# A minibinder against a Nocardia recombinase family protein

The starting design is an 80-residue minibinder that lays its first and third helices against a recombinase family protein from Nocardia. All structures and binding outcomes described here are computational estimates, and none has been measured.

Target sequence: MRCSDEALTVIIELYDAKWSYRRIAAVLNEKGLSTPAGTAPWNGAHVHRLVRTVGARETAAALGKPLVLNRR

Starting design: SELQDKIENFLVENFADKFLAAIRKAKSAKDLEKKLDKVKKEARAAAKKALGISSKEALNILESAVESVAKQFVEDHINQ

On binder helix 1, Gln4 rests against target Arg22, Asn9 against target Ser20 and Tyr21, and Val12 against target Tyr21 and His48. Binder Glu13 engages target Tyr21, Arg52 and Arg71, and binder Asn14 hydrogen-bonds to target Arg72. On helix 3, Gln72 and Glu75 hydrogen-bond to target Asn43, Phe73 covers target Ala45, and Asp76 pairs with target Arg49, which also touches the binder's terminal Gln80.

Each trial makes one or two swaps in the parent, meaning the best design so far.

## Helices 1 and 3 against target Tyr21 and Ala45

Trial 1 combines Glu13Thr and Gln72Arg, and its predicted affinity comes out far behind the parent's. The variant has no reliable pose. Threonine cannot reproduce the salt bridges from binder Glu13 to target Arg52 and Arg71, and the new arginine brings positive charge to an arginine-rich surface. Either swap could be responsible.

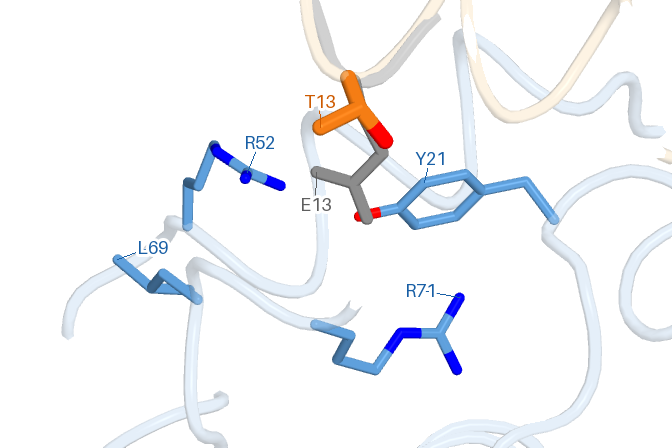
Glu13Thr overlaid on the parent's pose near target Tyr21, Arg52 and Arg71, with the old side chain gray, the new one orange and target residues blue. Here and below, any dashes link polar atoms that lie close in one sampled model; the text counts only contacts that most of the models share.

In trial 2, Phe73Trp is predicted to make the design bind far worse. The phenylalanine sits against target Ala45, whereas the tryptophan variant cannot be placed with confidence. The larger ring may not fit so close to the target helix.

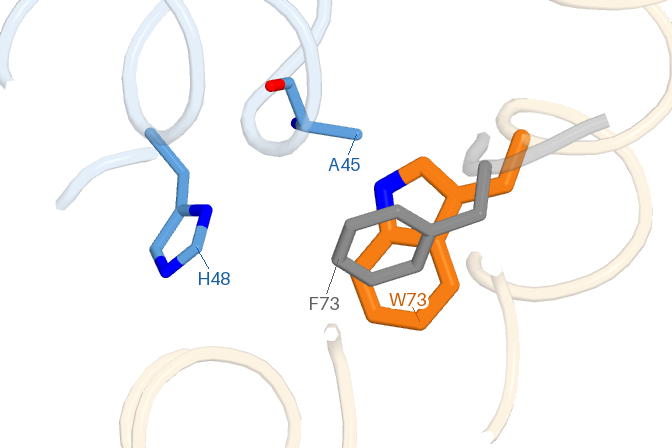
Phe73Trp overlaid on the parent's pose, with target Ala45 and His48.

Relative to the parent, Gln72Asn in trial 3 gives a roughly equivalent predicted binder and is not retained. Asparagine still lies against target Asn43 and bonds to it through the binder backbone. The hydrogen bonds to the backbone of target Gly44 and Ala45 disappear, suggesting that they contribute little.

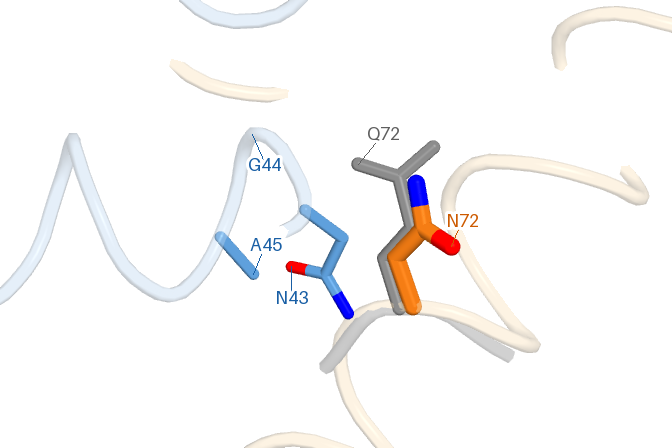
Gln72Asn beside target Asn43, Gly44 and Ala45.

With Asn9Ser and Asp76Glu in trial 4, interaction with the target is expected to be disfavoured. Glutamate preserves the contacts with target Ala45, His46 and Arg49, including the salt bridge. Serine only grazes target Ser20 and Tyr21 and loses the hydrogen bond to the Tyr21 backbone, making it the likelier cause, although neither swap is isolated here.

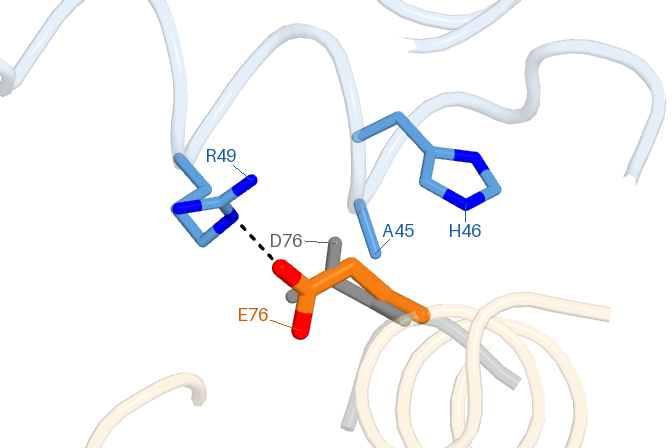
Asp76Glu beside target Ala45, His46 and Arg49.

For Gln4Asn with Gln72Glu, trial 5 predicts greatly impaired binding. No dependable pose emerges. Shortening binder residue 4 may withdraw it from target Arg22, while glutamate at binder position 72 lacks the amide that can donate hydrogen bonds to the target backbone. The two effects cannot be separated.

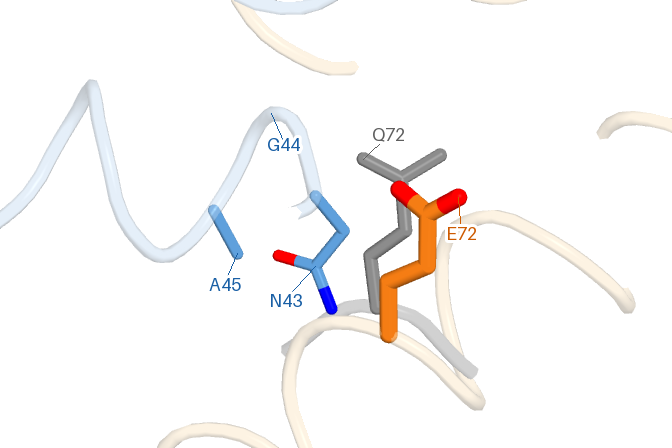
Gln72Glu with target Asn43, Gly44 and Ala45.

For the Asp5His and Glu13Ile variant of trial 6, the modelled interface binds far worse. Its geometry is uncertain. In the parent, Asp5 only skims target Ser20, Arg22 and Arg23, while Glu13 hydrogen-bonds to target Tyr21 and pairs with nearby arginines. Isoleucine can do neither, but both swaps remove negative charge and both may contribute.

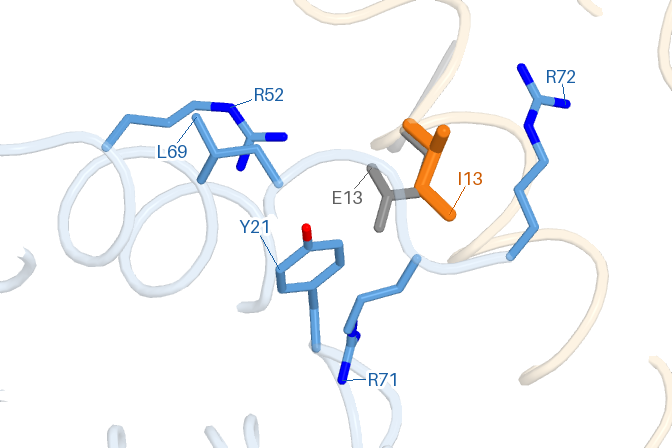
Glu13Ile overlaid on the parent's pose, with target Tyr21, Arg52, Arg71 and Arg72.

## The target loop around Thr39

Trial 7 introduces Asn79Asp, whose computed affinity comes out ahead of the parent's. Asparagine makes only glancing contact with target Ala37, Thr39 and His46. Aspartate hydrogen-bonds to target Thr35, Thr39 and His46 and to the Thr39 backbone, and nestles against Thr39 and Ala40. A carboxylate accepts hydrogen bonds through both oxygens, which plausibly suits this cluster of donors. The variant becomes the parent.

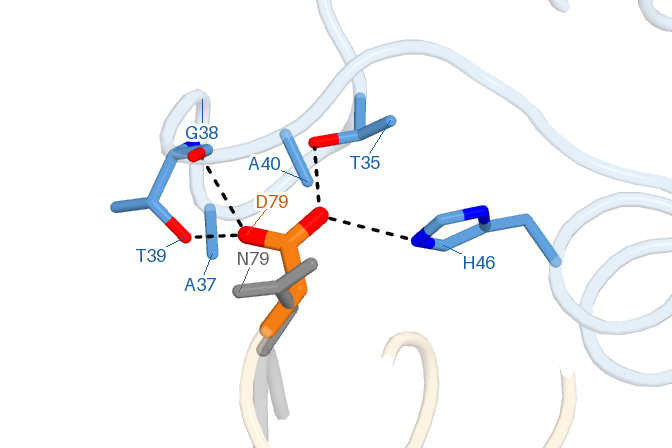
Asn79Asp among target Thr35, Ala37, Thr39, Ala40 and His46.

## Helix 1 and the target arginines

In trial 8, Glu8Leu is computed to make the design bind far worse. The parent's Glu8 forms a salt bridge with target Arg22, and the leucine variant finds no trustworthy pose. Loss of charge complementarity is a reasonable explanation.

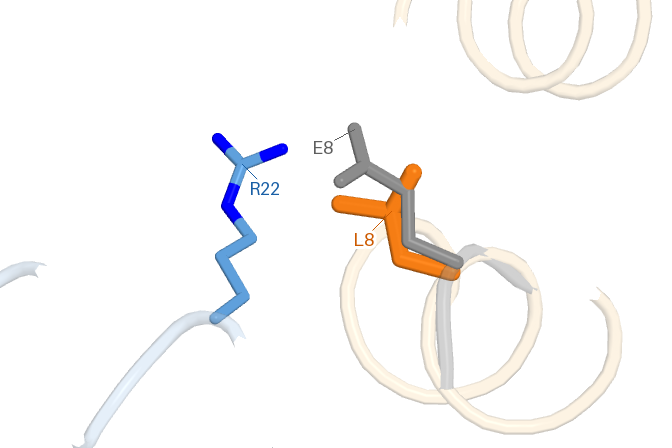
Glu8Leu overlaid on the parent's pose, with target Arg22.

Compared with the parent, Glu13Tyr in trial 9 yields a far poorer predicted binder. In this parent, Glu13 hydrogen-bonds to target Tyr21 and pairs with target Arg71, whereas the variant's placement is unresolved. Tyrosine offers a hydroxyl, but its bulky, neutral ring apparently cannot stand in for a carboxylate.

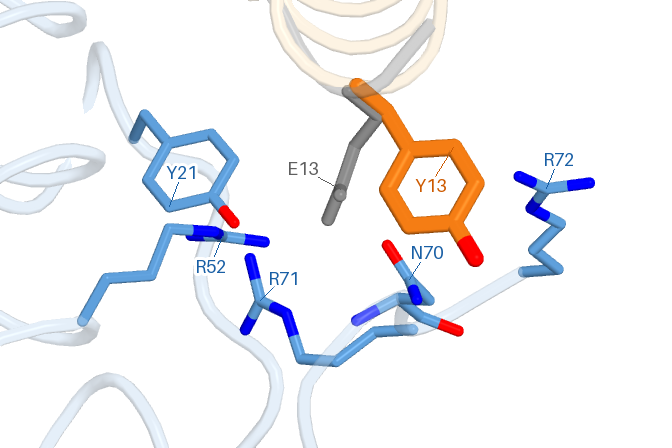
Glu13Tyr overlaid on the parent's pose, with target Tyr21, Arg52, Arg71 and Arg72.

## Helix 3 and the binder termini

With Ser1Phe and Phe73Gly in trial 10, the modelled interaction is disfavoured. Binder Ser1 scarcely reaches target Arg22, and its replacement makes no lasting contact. Glycine gives up most of the packing on target Ala45 and may also loosen helix 3. Hydrogen bonds appear elsewhere, but binder Glu13 loses its salt bridge to target Arg71 and binder Asp79 its bond to target His46. Glycine is the more plausible cause, though it is not tested alone.

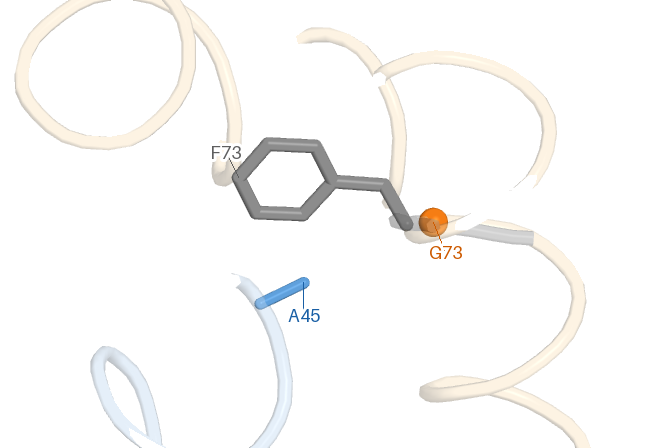
Phe73Gly opposite target Ala45.

The prediction for Gln80Phe, in trial 11, is greatly impaired binding. The ring keeps the contact with target Arg49 and adds target Pro36 and His46, and binder Gln72 and Glu75 gain hydrogen bonds. However, binder Asp79 loses its bonds to target Thr35 and the Thr39 backbone, along with its packing on Ala40, and binder Arg24 approaches the like-charged target Arg49. These costs appear to outweigh the added contact.

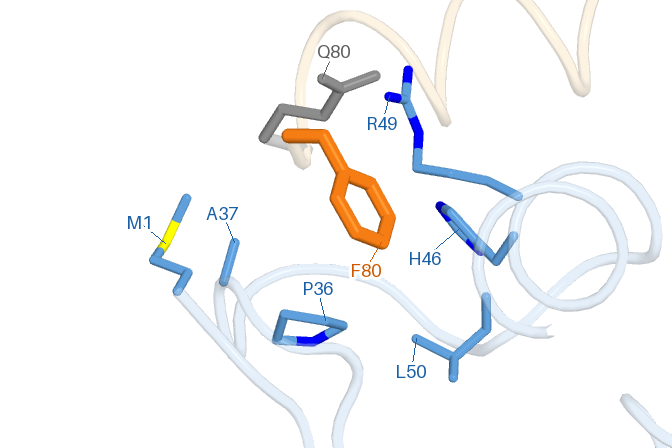
Gln80Phe near target Pro36, His46 and Arg49.

For the Asp79Ser variant of trial 12, the interface is predicted to bind worse. Serine retains the hydrogen bond to target His46 but none of the contacts with target Thr35, Thr39 or Ala40. A short, neutral hydroxyl probably cannot span this site.

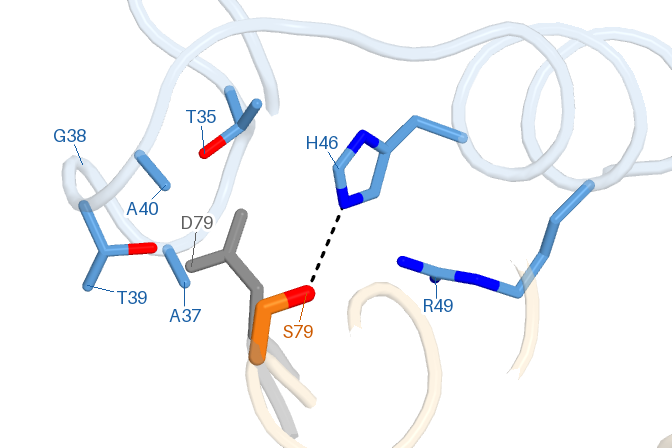
Asp79Ser with target Thr35, Thr39, Ala40 and His46.

## Both helices along the target face from Tyr21 to Arg49

Trial 13 makes Glu13Arg, and its expected affinity falls far behind the parent's. No convincing pose remains. The swap puts a positive charge where glutamate bonded to target Tyr21 and Arg71. Repulsion is likely, although the feature shared by every replacement at this position is loss of the carboxylate.

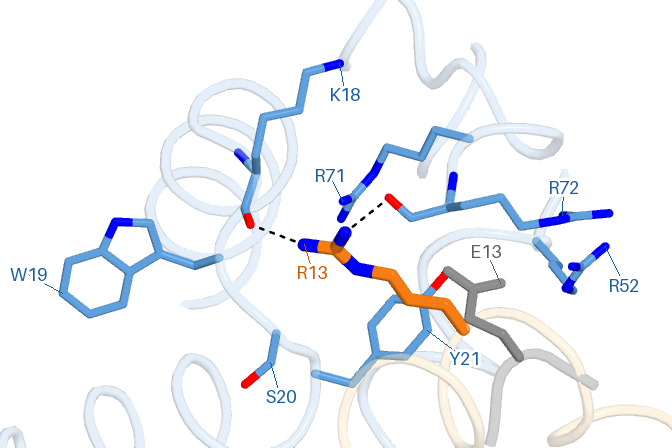
Glu13Arg near target Tyr21, Arg52, Arg71 and Arg72.

In trial 14, Gln72Glu and Gln80Arg leave predicted binding about the same, and neither is retained. Binder Glu72 keeps its hold on target Asn43 and gains a salt bridge to target Arg22, while binder Arg80 lies against the like-charged target Arg49, so the effects may cancel. Binder Glu75 also gains a bond to target Asn43, and binder Gln4 leaves target Arg22. Glutamate is thus tolerated at position 72 in this setting, and the contacts leave the large loss in trial 5 unexplained.

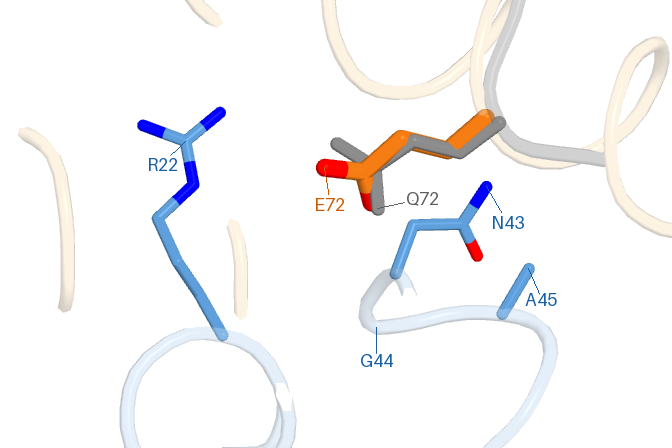
Gln72Glu with target Arg22, Asn43, Gly44 and Ala45.

Relative to the parent, Asn9Asp with Val12Phe in trial 15 makes a better predicted binder. Aspartate keeps the hydrogen bond to the backbone of target Tyr21 and adds a salt bridge to target Arg71. Phenylalanine retains valine's contacts with target Tyr21 and His48, extends to Gly44 and Ala45, and bonds to His48 through its own backbone. Elsewhere, binder Asp5 settles against target Ser20, and binder Asp79 bonds to the backbone of target Ala40. Charge pairing and fuller packing may both help, and both swaps pass into the new parent.

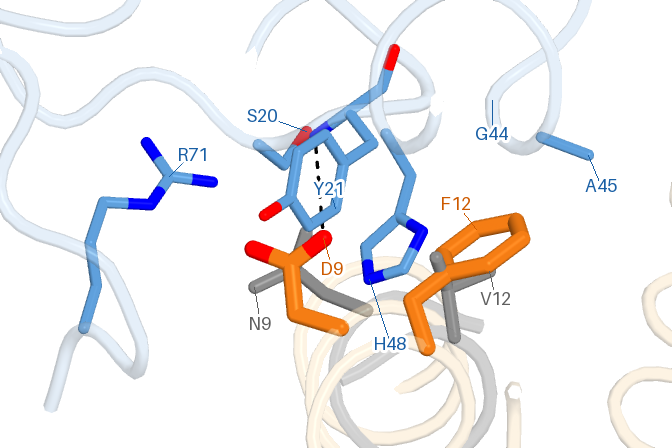
Val12Phe and Asn9Asp with target Ser20, Tyr21, Gly44, Ala45, His48 and Arg71.

With Asp76Glu alone in trial 16, the interaction is expected to be essentially unaffected, and the parent keeps aspartate. Either acid lies against target Ala45 and His46 and pairs with target Arg49, although binder Gln80 loses its contact with that arginine. This tolerance supports Asn9Ser as the liability in trial 4, albeit in a different parent.

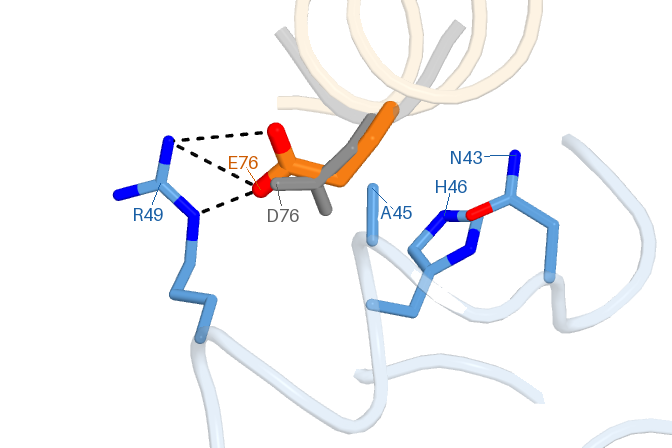
Asp76Glu with target Asn43, Ala45, His46 and Arg49.

For Phe12Arg, trial 17 predicts greatly impaired binding. The parent's ring fits among target Tyr21, Gly44, Ala45 and His48, whereas the arginine variant has no well-defined pose. The swap probably sacrifices aromatic packing while adding positive charge beside an already basic surface.

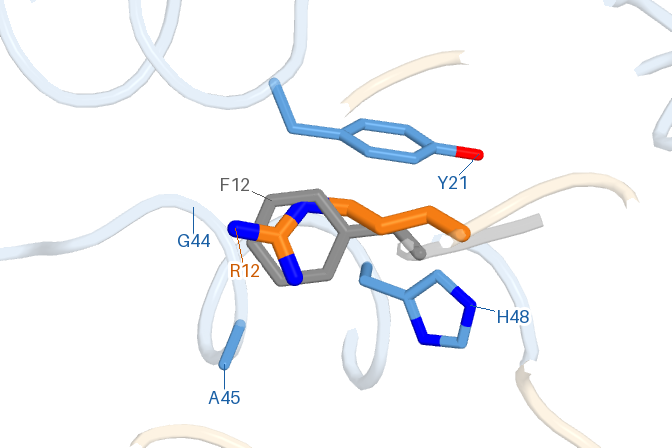
Phe12Arg among target Tyr21, Gly44, Ala45 and His48.

## The interface as a whole

The best design is that of trial 15, carrying Asn9Asp, Val12Phe and Asn79Asp. Its interface is modelled with confidence, and it is predicted to bind far better than the starting design.

Final design: SELQDKIEDFLFENFADKFLAAIRKAKSAKDLEKKLDKVKKEARAAAKKALGISSKEALNILESAVESVAKQFVEDHIDQ

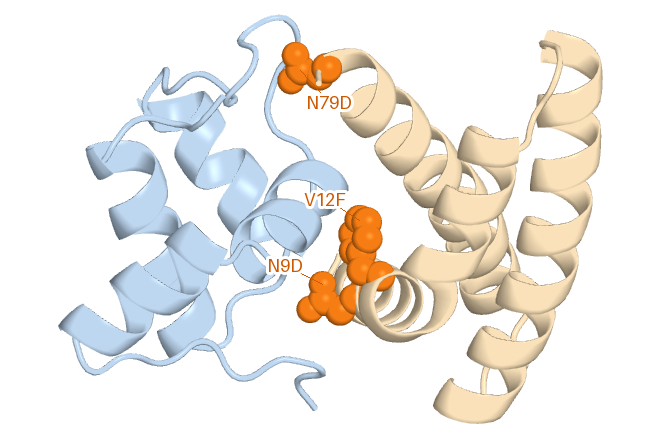
The final complex, with the target pale blue, the binder pale orange and side chains that differ from the start as orange spheres.

The predictions favor an acidic helix 1 with an aromatic residue at its centre of contact. In the final model, binder Asp5, Asp9 and Glu13 pair with target Arg22, Arg71 and Arg52, respectively, while binder Phe12, introduced together with Asp9, packs against target Tyr21 and His48. Glutamate is preferred at binder positions 8 and 13 over every replacement tried.

On helix 3, they favor Asp79 for the hydrogen-bond donors around target Thr39, phenylalanine at position 73 against target Ala45, and either acid at position 76 opposite target Arg49. Binder position 72 accepts glutamine or asparagine, and glutamate in one combination. The predictions argue against removing the acids at binder positions 8 and 13, placing arginine at 12 or 13, enlarging 73 to tryptophan or placing phenylalanine at 80. Serine is disfavoured at 79 and probably at 9, and glycine is probably unsuitable at 73.